User: The target is a VOC domain-containing protein from Cystobacter.

Target sequence: MGYAAEIPRRNWFAYFELLSERASSHPLRLEVEDGGGASWRMEQALPLVGIDVESREQGTLEVTVGTLRREFTHHINDPEHVHLLMDDEGNIQCIRIEDRDGVRSLLYFEGEEPVPAWFHADAPGADEAASWT

Starting minibinder: MSKKLLRAIAEYAIYLFLEEIEKNPGLTEKIILIPYKGKKDDGEIVEETTPAEFTARRESDGGSISLIVTVIMRGEDNTVTLTARVR

Modelled complex:
Amino acid sequence: MGYAAEIPRRNWFAYFELLSERASSHPLRLEVEDGGGASWRMEQALPLVGIDVESREQGTLEVTVGTLRREFTHHINDPEHVHLLMDDEGNIQCIRIEDRDGVRSLLYFEGEEPVPAWFHADAPGADEAASWT
Amino acid sequence: MSKKLLRAIAEYAIYLFLEEIEKNPGLTEKIILIPYKGKKDDGEIVEETTPAEFTARRESDGGSISLIVTVIMRGEDNTVTLTARVR
């Protein structure tokens, strides 16, 4: 079975900046689930371009996938929780982002090359995010 | 279906529309059907009267293009119907 870890809000910018560099072009499939039981998912994965934090005061995350000339950007307003869902080896299977309304955006990492959730044996903690910038 | 889910679907519909414009540069409008999973609705047609405007790049020349999307939800067949137009 796998593990889940929450990334504290203060660490989102640094974490996603590094993840976007390390997982550049990794096939990523988006699924969105609302709190009422409805959901939709992309028909196929697209290469990751980046996951960006637009404004700390307003709390907007943007997930961009695609190619150099054609991109798809998914906007997540008022995000409250970011969870890494990992396999037993510590590689990311899914990033789950939940907003204030309970809407979940699920980012499935579907590439053959695993993407480690952590850079080394130490887990990325909230207290260590400042040392990364 | 929440407004945030509909927005995500509209974001994806714009991506699909841009792909169709690259195949047919004269295309200015298309009806796009996007399936979703969920509880069966009573087949009510929902028309969103406030269209969302998107700015996108055209792959063929890199130029900017303005797109308008109007969302119509059809609950009976679990499909979101969207009209996408070049402004």
């Amino acid at each position: 079975m796998g593990y889940a870890a929450e990334i504290p809000r203060r660490n989102w910018f640094a974490y996603f900046e590094l993840l976007s560099e390390r997982a550049s072009s990794h096939p990523l499939r988006l699924e969105v689930e609302d709190g009422g039981g409805a959901s939709w998912r992309m028909e196929q994965a697209l290469p990751l371009v980046g996951i960006d934090v637009e404004s700390r005061e307003q709390g907007t995350l943007e997930v961009t996938v695609g190619t150099l000339r054609r991109e798809f950007t998914h906007h997540i307003n008022d995000p409250e929780h970011v969870h890494l869902l990992m396999d037993d080896e510590g590689n990311i299977q899914c990033i789950r982002i939940e907003d204030r309304d309970g809407v979940r955006s699920l980012l499935y990492f579907e590439g053959e090359e695993p993407v480690p959730a952590w850079f080394h044996a130490d887990a990325p903690g909230a207290d260590e995010a400042a040392s990364w910038t | 279906m929440s407004k945030k889910l509909l927005r995500a679907i509209a974001e994806y519909a714009i991506y699909l529309f841009l792909e169709e414009i690259e195949k047919n540069p004269g295309l200015t409008e298309k009806i796009i059907l996007i399936p979703y999973k969920g509880k069966k609705d009573d087949g009510e047609i929902v028309e969103e009267t406030t269209p969302a405007e998107f700015t996108a790049r055209r792959e063929s020349d890199g130029g900017s293009i303005s797109l308008i999307v109007t969302v119509i939800m059809r609950g009976e067949d679990n499909t979101v119907t969207l009209t996408a137009r070049v402004r």

Expert: All structures and outcomes discussed here are computed predictions, untested by experiment.

User: The first candidate combines I9V and G62Q. Binder Ile9, in the first helix, packs on target Trp40, while loop residue Gly62 grazes target Arg69. Do these replacements disrupt association?

Expert: No, predicted association is essentially unaffected, so the starting design remains the current lead. Val9 still meets Trp40, suggesting a smaller branched side chain suffices, and Gln62 finds no steady partner.

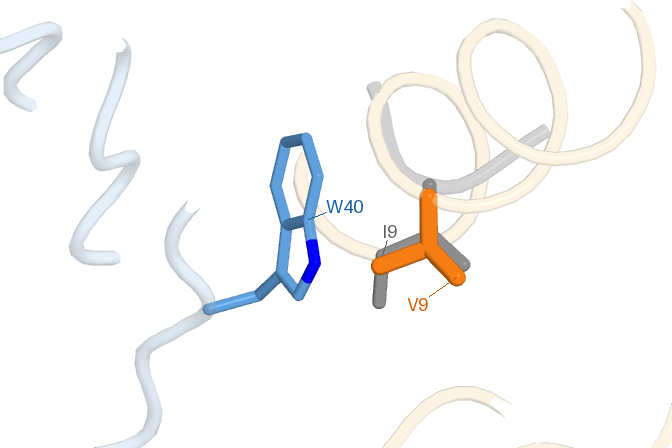
I9V beside target Trp40, with the old side chain gray, the new one orange and target residues blue. Dashes in these pictures mark polar contacts in a single prediction; the description keeps to bonds found in a majority of the models.

User: Helix residue Leu5 rests on target Val32, Asp34, Ala38 and Ser39, and Tyr36, in the first strand, brushes target Ala38, Ser39 and Trp40. True or false: L5M with Y36A would cost binding.

Expert: True, predicted binding falls sharply, and no reliable bound arrangement emerges. Flexible methionine may fit less snugly, or losing the tyrosine ring may leave a gap; the pairing obscures which matters.

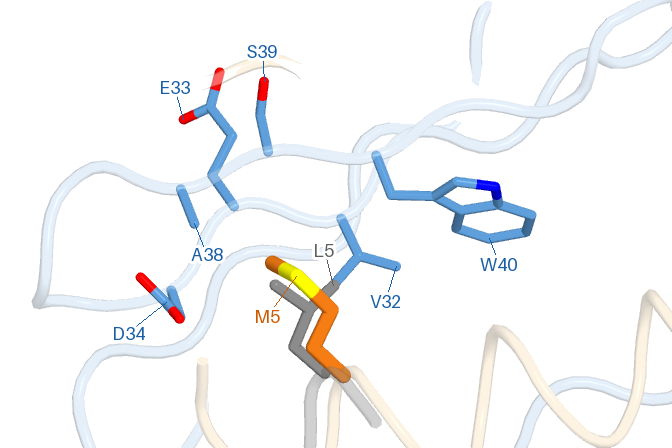
L5M with target Val32, Asp34, Ala38, Ser39 and Trp40.

User: Tyr15, farther along the helix, lies against target Leu46, Arg70, Glu71 and Phe72. Could Y15D boost binding?

Expert: No, it is predicted to reduce binding. Asp15 forms a salt bridge and a backbone hydrogen bond with Arg70 and still touches Phe72, but loses Leu46 and Glu71. The charge pair apparently cannot replace a broad ring covering this partly hydrophobic patch.

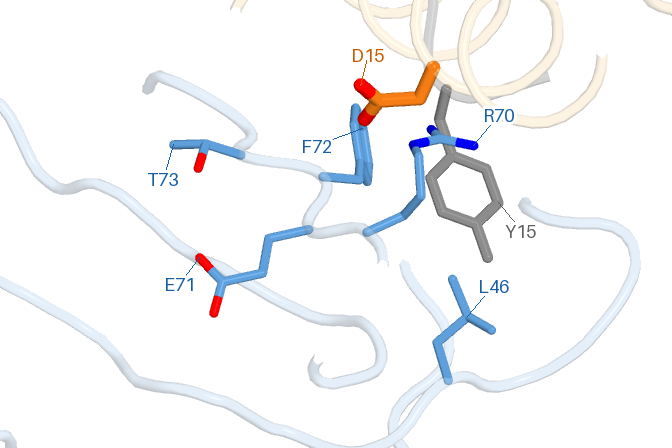
Y15D with target Leu46, Arg70, Glu71 and Phe72.

User: Helix residue Lys4 forms salt bridges with target Asp99 and Asp101, packs on Val103 and hydrogen-bonds to the Asn77 backbone. Binder Glu22 just reaches target Arg70. Does K4R with E22A weaken or strengthen the grip?

Expert: It weakens the predicted grip greatly, leaving no trustworthy docked structure. Arginine keeps the charge but its broader tip may fit poorly, while Ala22 removes an acid near Arg70. Either could be responsible.

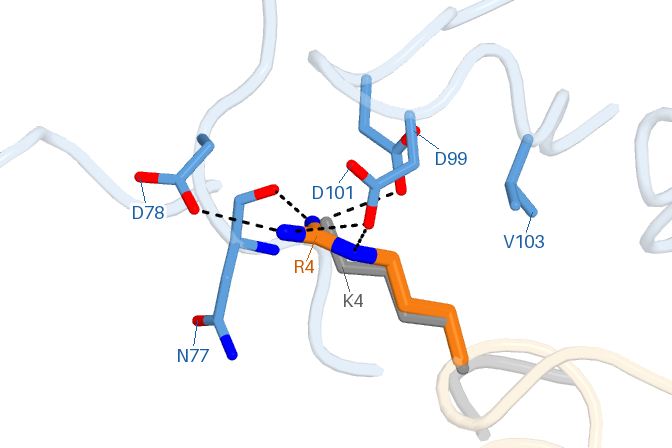
K4R with target Asn77, Asp99, Asp101 and Val103.

User: Ser60, in the second strand, has no stable contact with the target. Is complex formation favoured or disfavoured by S60K?

Expert: Strongly favoured in the prediction, and this candidate becomes the current lead. Lys60 has no steady partner either, so the effect seems indirect. Binder Ser2 gains a hydrogen bond to target Asp34, Tyr36 settles on target Trp40 and Lys39 on target Gly37, while a few other contacts fade. A shift in seating may contribute, but contacts alone don't explain the gain.

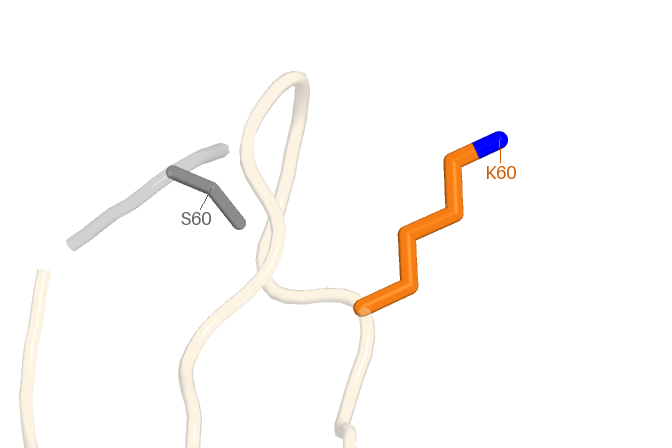
S60K, with the old binder overlaid on the new pose and no target residue near enough to draw.

User: In the current lead, Tyr15 covers target Leu46, Arg70 and Phe72. Tell me what Y15F does to affinity.

Expert: It leaves predicted affinity about unchanged, and the lead stays. Phe15 keeps those partners and also touches Glu71, suggesting that the ring matters and the hydroxyl is dispensable.

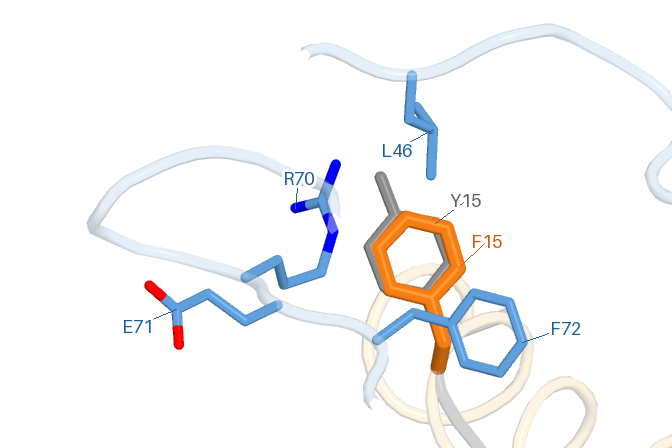
Y15F with target Leu46, Arg70, Glu71 and Phe72.

User: With Lys60 present and Tyr15 on that same patch, does Y15D disrupt association?

Expert: Yes, predicted association suffers. Asp15 pairs with target Arg70 and hydrogen-bonds to the Glu71 backbone, but loses Leu46. Binder Glu22 also loses its salt bridge to Arg70, so the new acid may merely displace an existing partner while sacrificing aromatic packing.

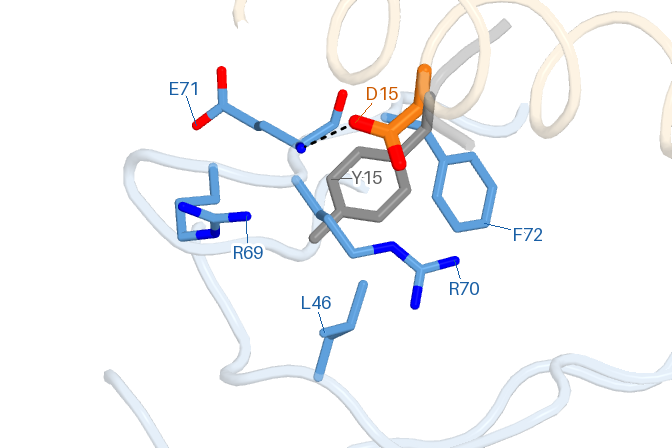
Y15D with target Leu46, Arg69, Arg70, Glu71 and Phe72.

User: Helix residue Leu18 leans on target Arg70. True or false: L18G would cost binding.

Expert: False; predicted binding is retained, though the lead is unchanged. Gly18 hardly reaches Arg70, so the leucine contact is probably peripheral.

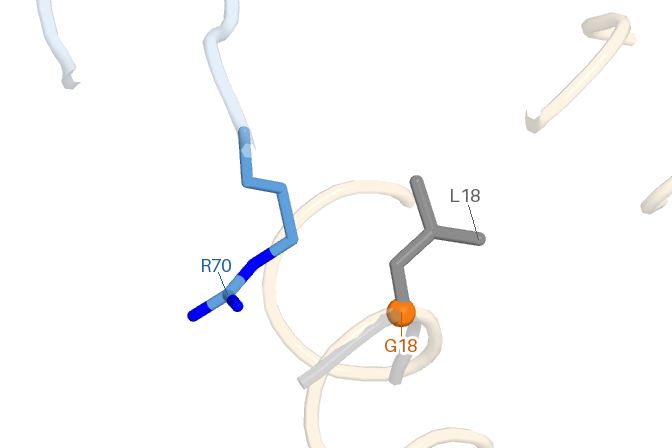
L18G beside target Arg70.

User: Loop residue Ser2 packs and hydrogen-bonds with target Asp34. Lys37, in the first strand, makes a backbone-to-backbone hydrogen bond with target Ser39. Could S2M with K37R boost binding?

Expert: No, binding is expected to stay level, and neither is kept. Met2 loses the side-chain hydrogen bond but keeps its packing and backbone bond to Asp34, and Arg37 still pairs with Ser39. Preserving those backbone links may explain the tolerance.

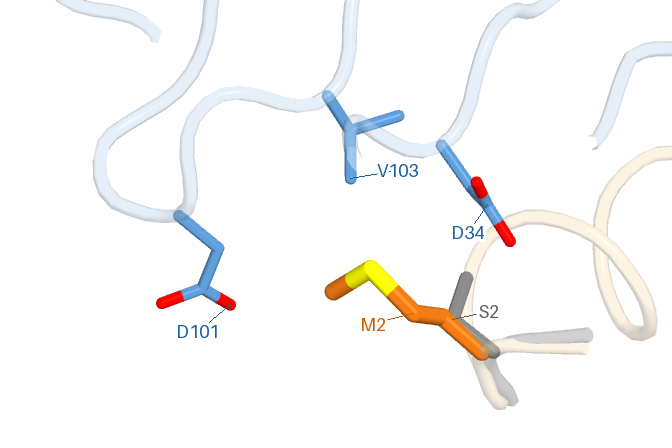
S2M with target Asp34, Asp101 and Val103.

User: Along that strand, Lys37 pairs with target Ser39 and Lys39 rests on target Gly37. Does K37I with K39N weaken or strengthen the grip?

Expert: It weakens the modelled grip severely, and no convincing complex is found. Losing two positive charges against an acidic target, or disturbing the strand pairing, could be the cause, but neither replacement can be singled out.

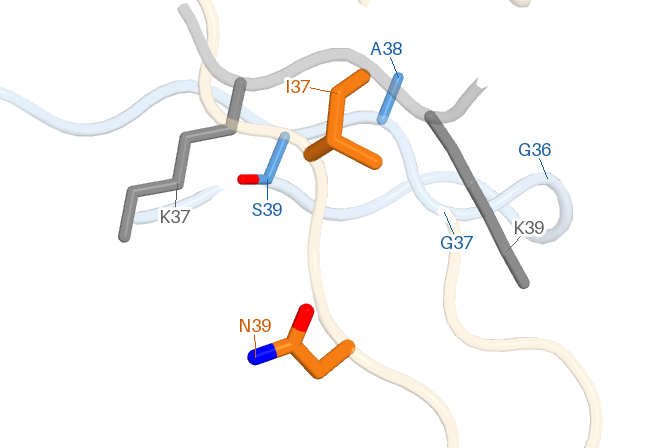
K37I and K39N with target Gly36, Gly37, Ala38 and Ser39.

User: Leu5 sits among target Val32, Asp34, Ala38 and Ser39. Is complex formation favoured or disfavoured by L5W?

Expert: Heavily disfavoured, according to the prediction. Trp5 additionally reaches target Glu33 and Trp40 and hydrogen-bonds to the Val32 backbone, yet binder Ser2 loses packing on Asp34 and Lys4 leaves Val103. The bulky ring probably pushes the helix end out of position, so more contacts need not mean a better fit.

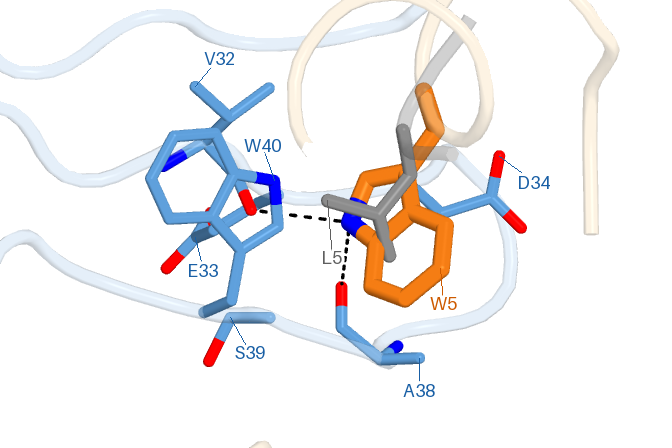
L5W with target Val32, Glu33, Asp34, Ala38, Ser39 and Trp40.

User: Helix residue Ala8 nestles against target Val32 and Trp40. Tell me what A8G does to affinity.

Expert: It lowers predicted affinity. Gly8 only skims target Trp40 and His74, and new hydrogen bonds from binder Tyr12 and Tyr15 don't compensate. The methyl group probably fills a small hydrophobic space, and glycine also tends to destabilise helices.

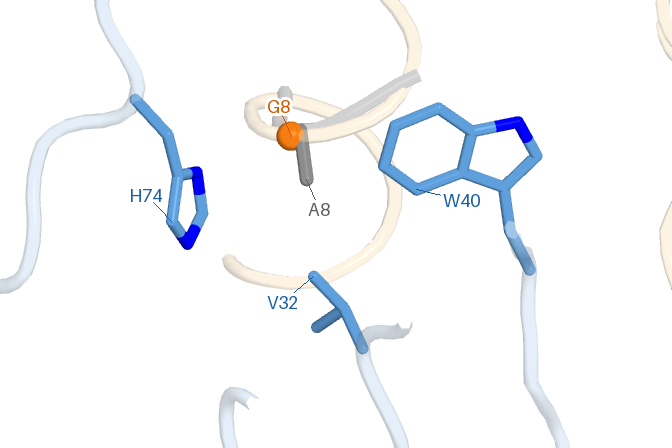
A8G with target Val32, Trp40 and His74.

User: Lys4 bridges target Asp99 and Asp101 and touches Val103, while Lys37 pairs with target Ser39. Does K4H with K37G disrupt association?

Expert: Yes, predicted association is badly disrupted. His4 keeps Val103 but trades both salt bridges for a hydrogen bond to Asp99. Gly37 retains the backbone pairing, though neighbouring Tyr36 leaves target Trp40 and Lys39 leaves target Gly37. Lost charge and a floppier strand are both plausible causes.

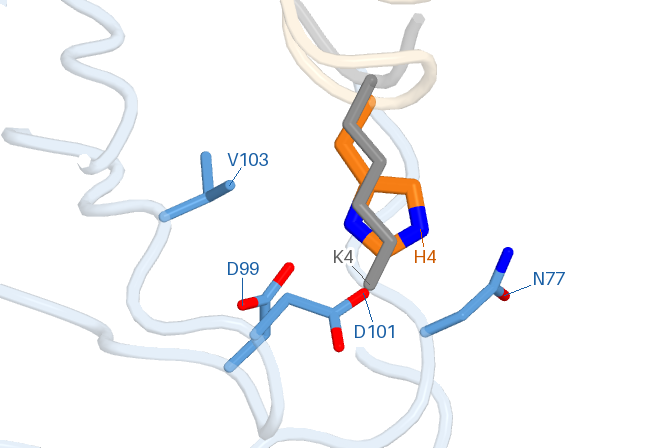
K4H with target Asn77, Asp99, Asp101 and Val103.

User: Ile31, in the first strand, and Gly75, in the third, have no lasting target contacts. True or false: I31T with G75A would cost binding.

Expert: False; predicted binding improves, and this becomes the current lead, carrying both replacements alongside Lys60. Neither new residue holds the target, so contacts offer no explanation. An effect on the binder's own fold is possible.

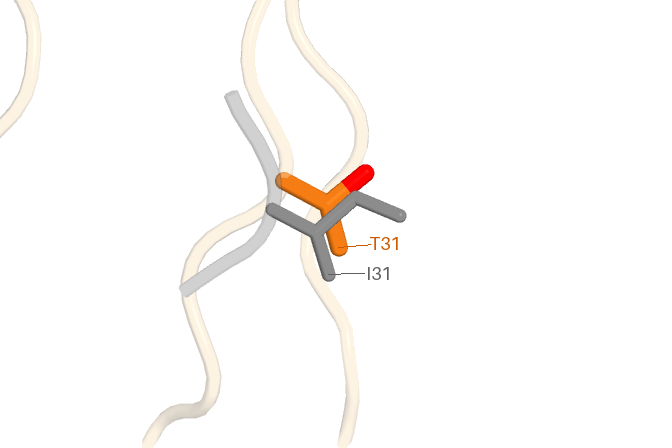
I31T, with no target residue near enough to draw.

User: Helix residue Glu19 packs on target Arg70, and strand residue Pro35 lightly touches target Trp40 and Glu43. Could E19A with P35V boost binding?

Expert: No, predicted binding drops substantially. Ala19 still touches Arg70 and Val35 still grazes Trp40, so the contacts say little. Removing an acid near Arg70 or losing proline's backbone constraint might account for it.

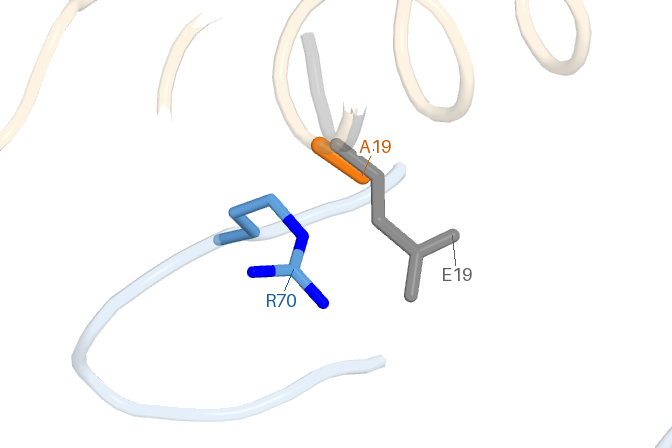
E19A beside target Arg70.

User: Met1, at the binder's tip, brushes target Asp34, and Lys37 pairs with target Ser39. Does M1I with K37L weaken or strengthen the grip?

Expert: It weakens the predicted grip, although both contacts persist. Every candidate removing the positive charge at binder position 37 has fared worse, whereas arginine is tolerated. That hints at a role for charge, but each includes a second replacement.

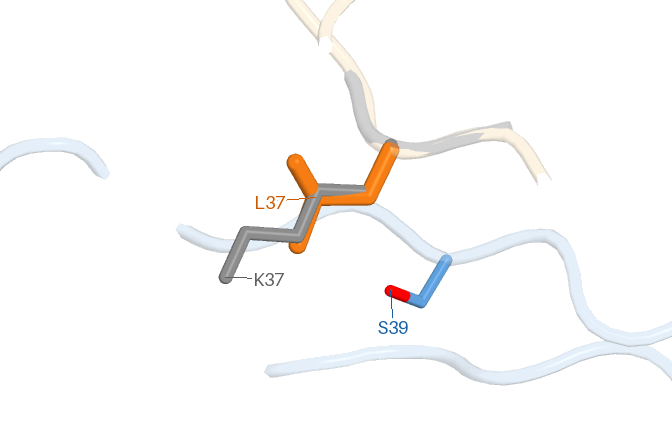
K37L beside target Ser39.

User: Thr31 makes no steady target contact. Is complex formation favoured or disfavoured by T31I, with Ala75 kept?

Expert: Strongly disfavoured in the model. Ile31 also stays off the target, but binder Tyr36 loses target Trp40 as Ile34 takes up contact there, and Glu19 gains a salt bridge to target Arg70. This reversal shows that the lead's predicted advantage depends on Thr31, perhaps through how the strand sits; Ala75 without it is not enough.

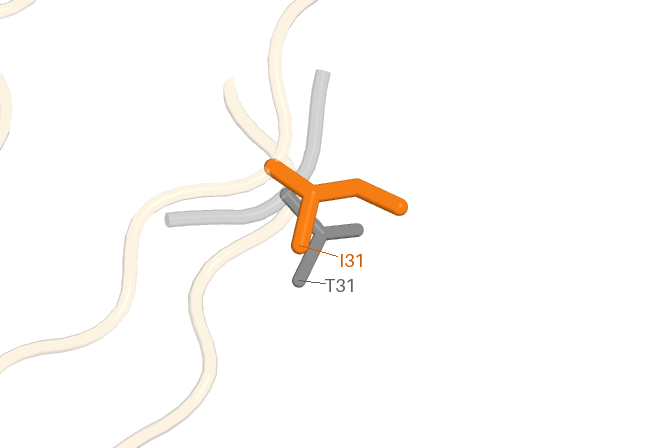
T31I, with no target residue close enough to show.

User: Strand residue Lys39 lies on target Gly37. Tell me what K39I does to affinity.

Expert: It leaves predicted affinity essentially unchanged, so the lead stands. Ile39 keeps the Gly37 contact, suggesting that this position can do without a charge.

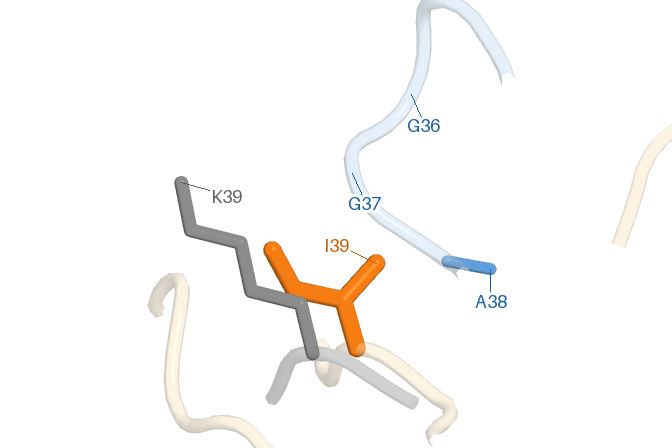
K39I with target Gly36, Gly37 and Ala38.

User: Which design is best overall, and what does this target want from a binder?

Expert: The best carries I31T, S60K and G75A. It has a confidently modelled interface and is predicted to bind far better than the starting design.

Final sequence: MSKKLLRAIAEYAIYLFLEEIEKNPGLTEKTILIPYKGKKDDGEIVEETTPAEFTARREKDGGSISLIVTVIMRAEDNTVTLTARVR

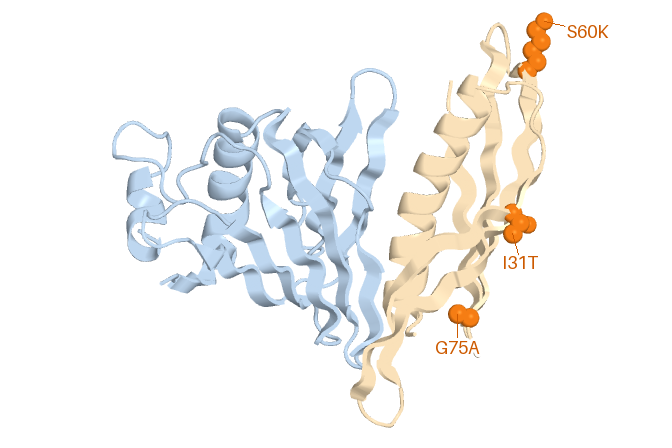
The final complex, with the target pale blue, the binder pale orange and side chains differing from the start as orange spheres.

The predictions favour a helix laid across the target's strands. Binder position 5 suits leucine against target Val32 and Ala38, position 8 alanine against Val32, and position 9 isoleucine or valine against Trp40. Position 15 wants an aromatic ring over target Leu46, Arg70 and Phe72. Binder Tyr12 packs on target Trp40, Met42 and Phe72, and Glu11 hydrogen-bonds to target His74 and His75, though neither is varied here.

Charges flank this core, with binder Lys4 facing target Asp99 and Asp101, and Glu19 and Glu22 near target Arg70. Alongside, binder Tyr36 rests on target Trp40, and lysine or arginine at 37 pairs through its backbone with target Ser39. Keeping these looks prudent, although the evidence comes from paired replacements. Binder positions 2, 18 and 39 appear more forgiving.

The predictions argue against tryptophan at 5, glycine at 8 and aspartate at 15, even when new polar contacts appear. They favour Lys60 and, with Ala75 present, Thr31 over isoleucine, so residues outside the interface deserve attention too.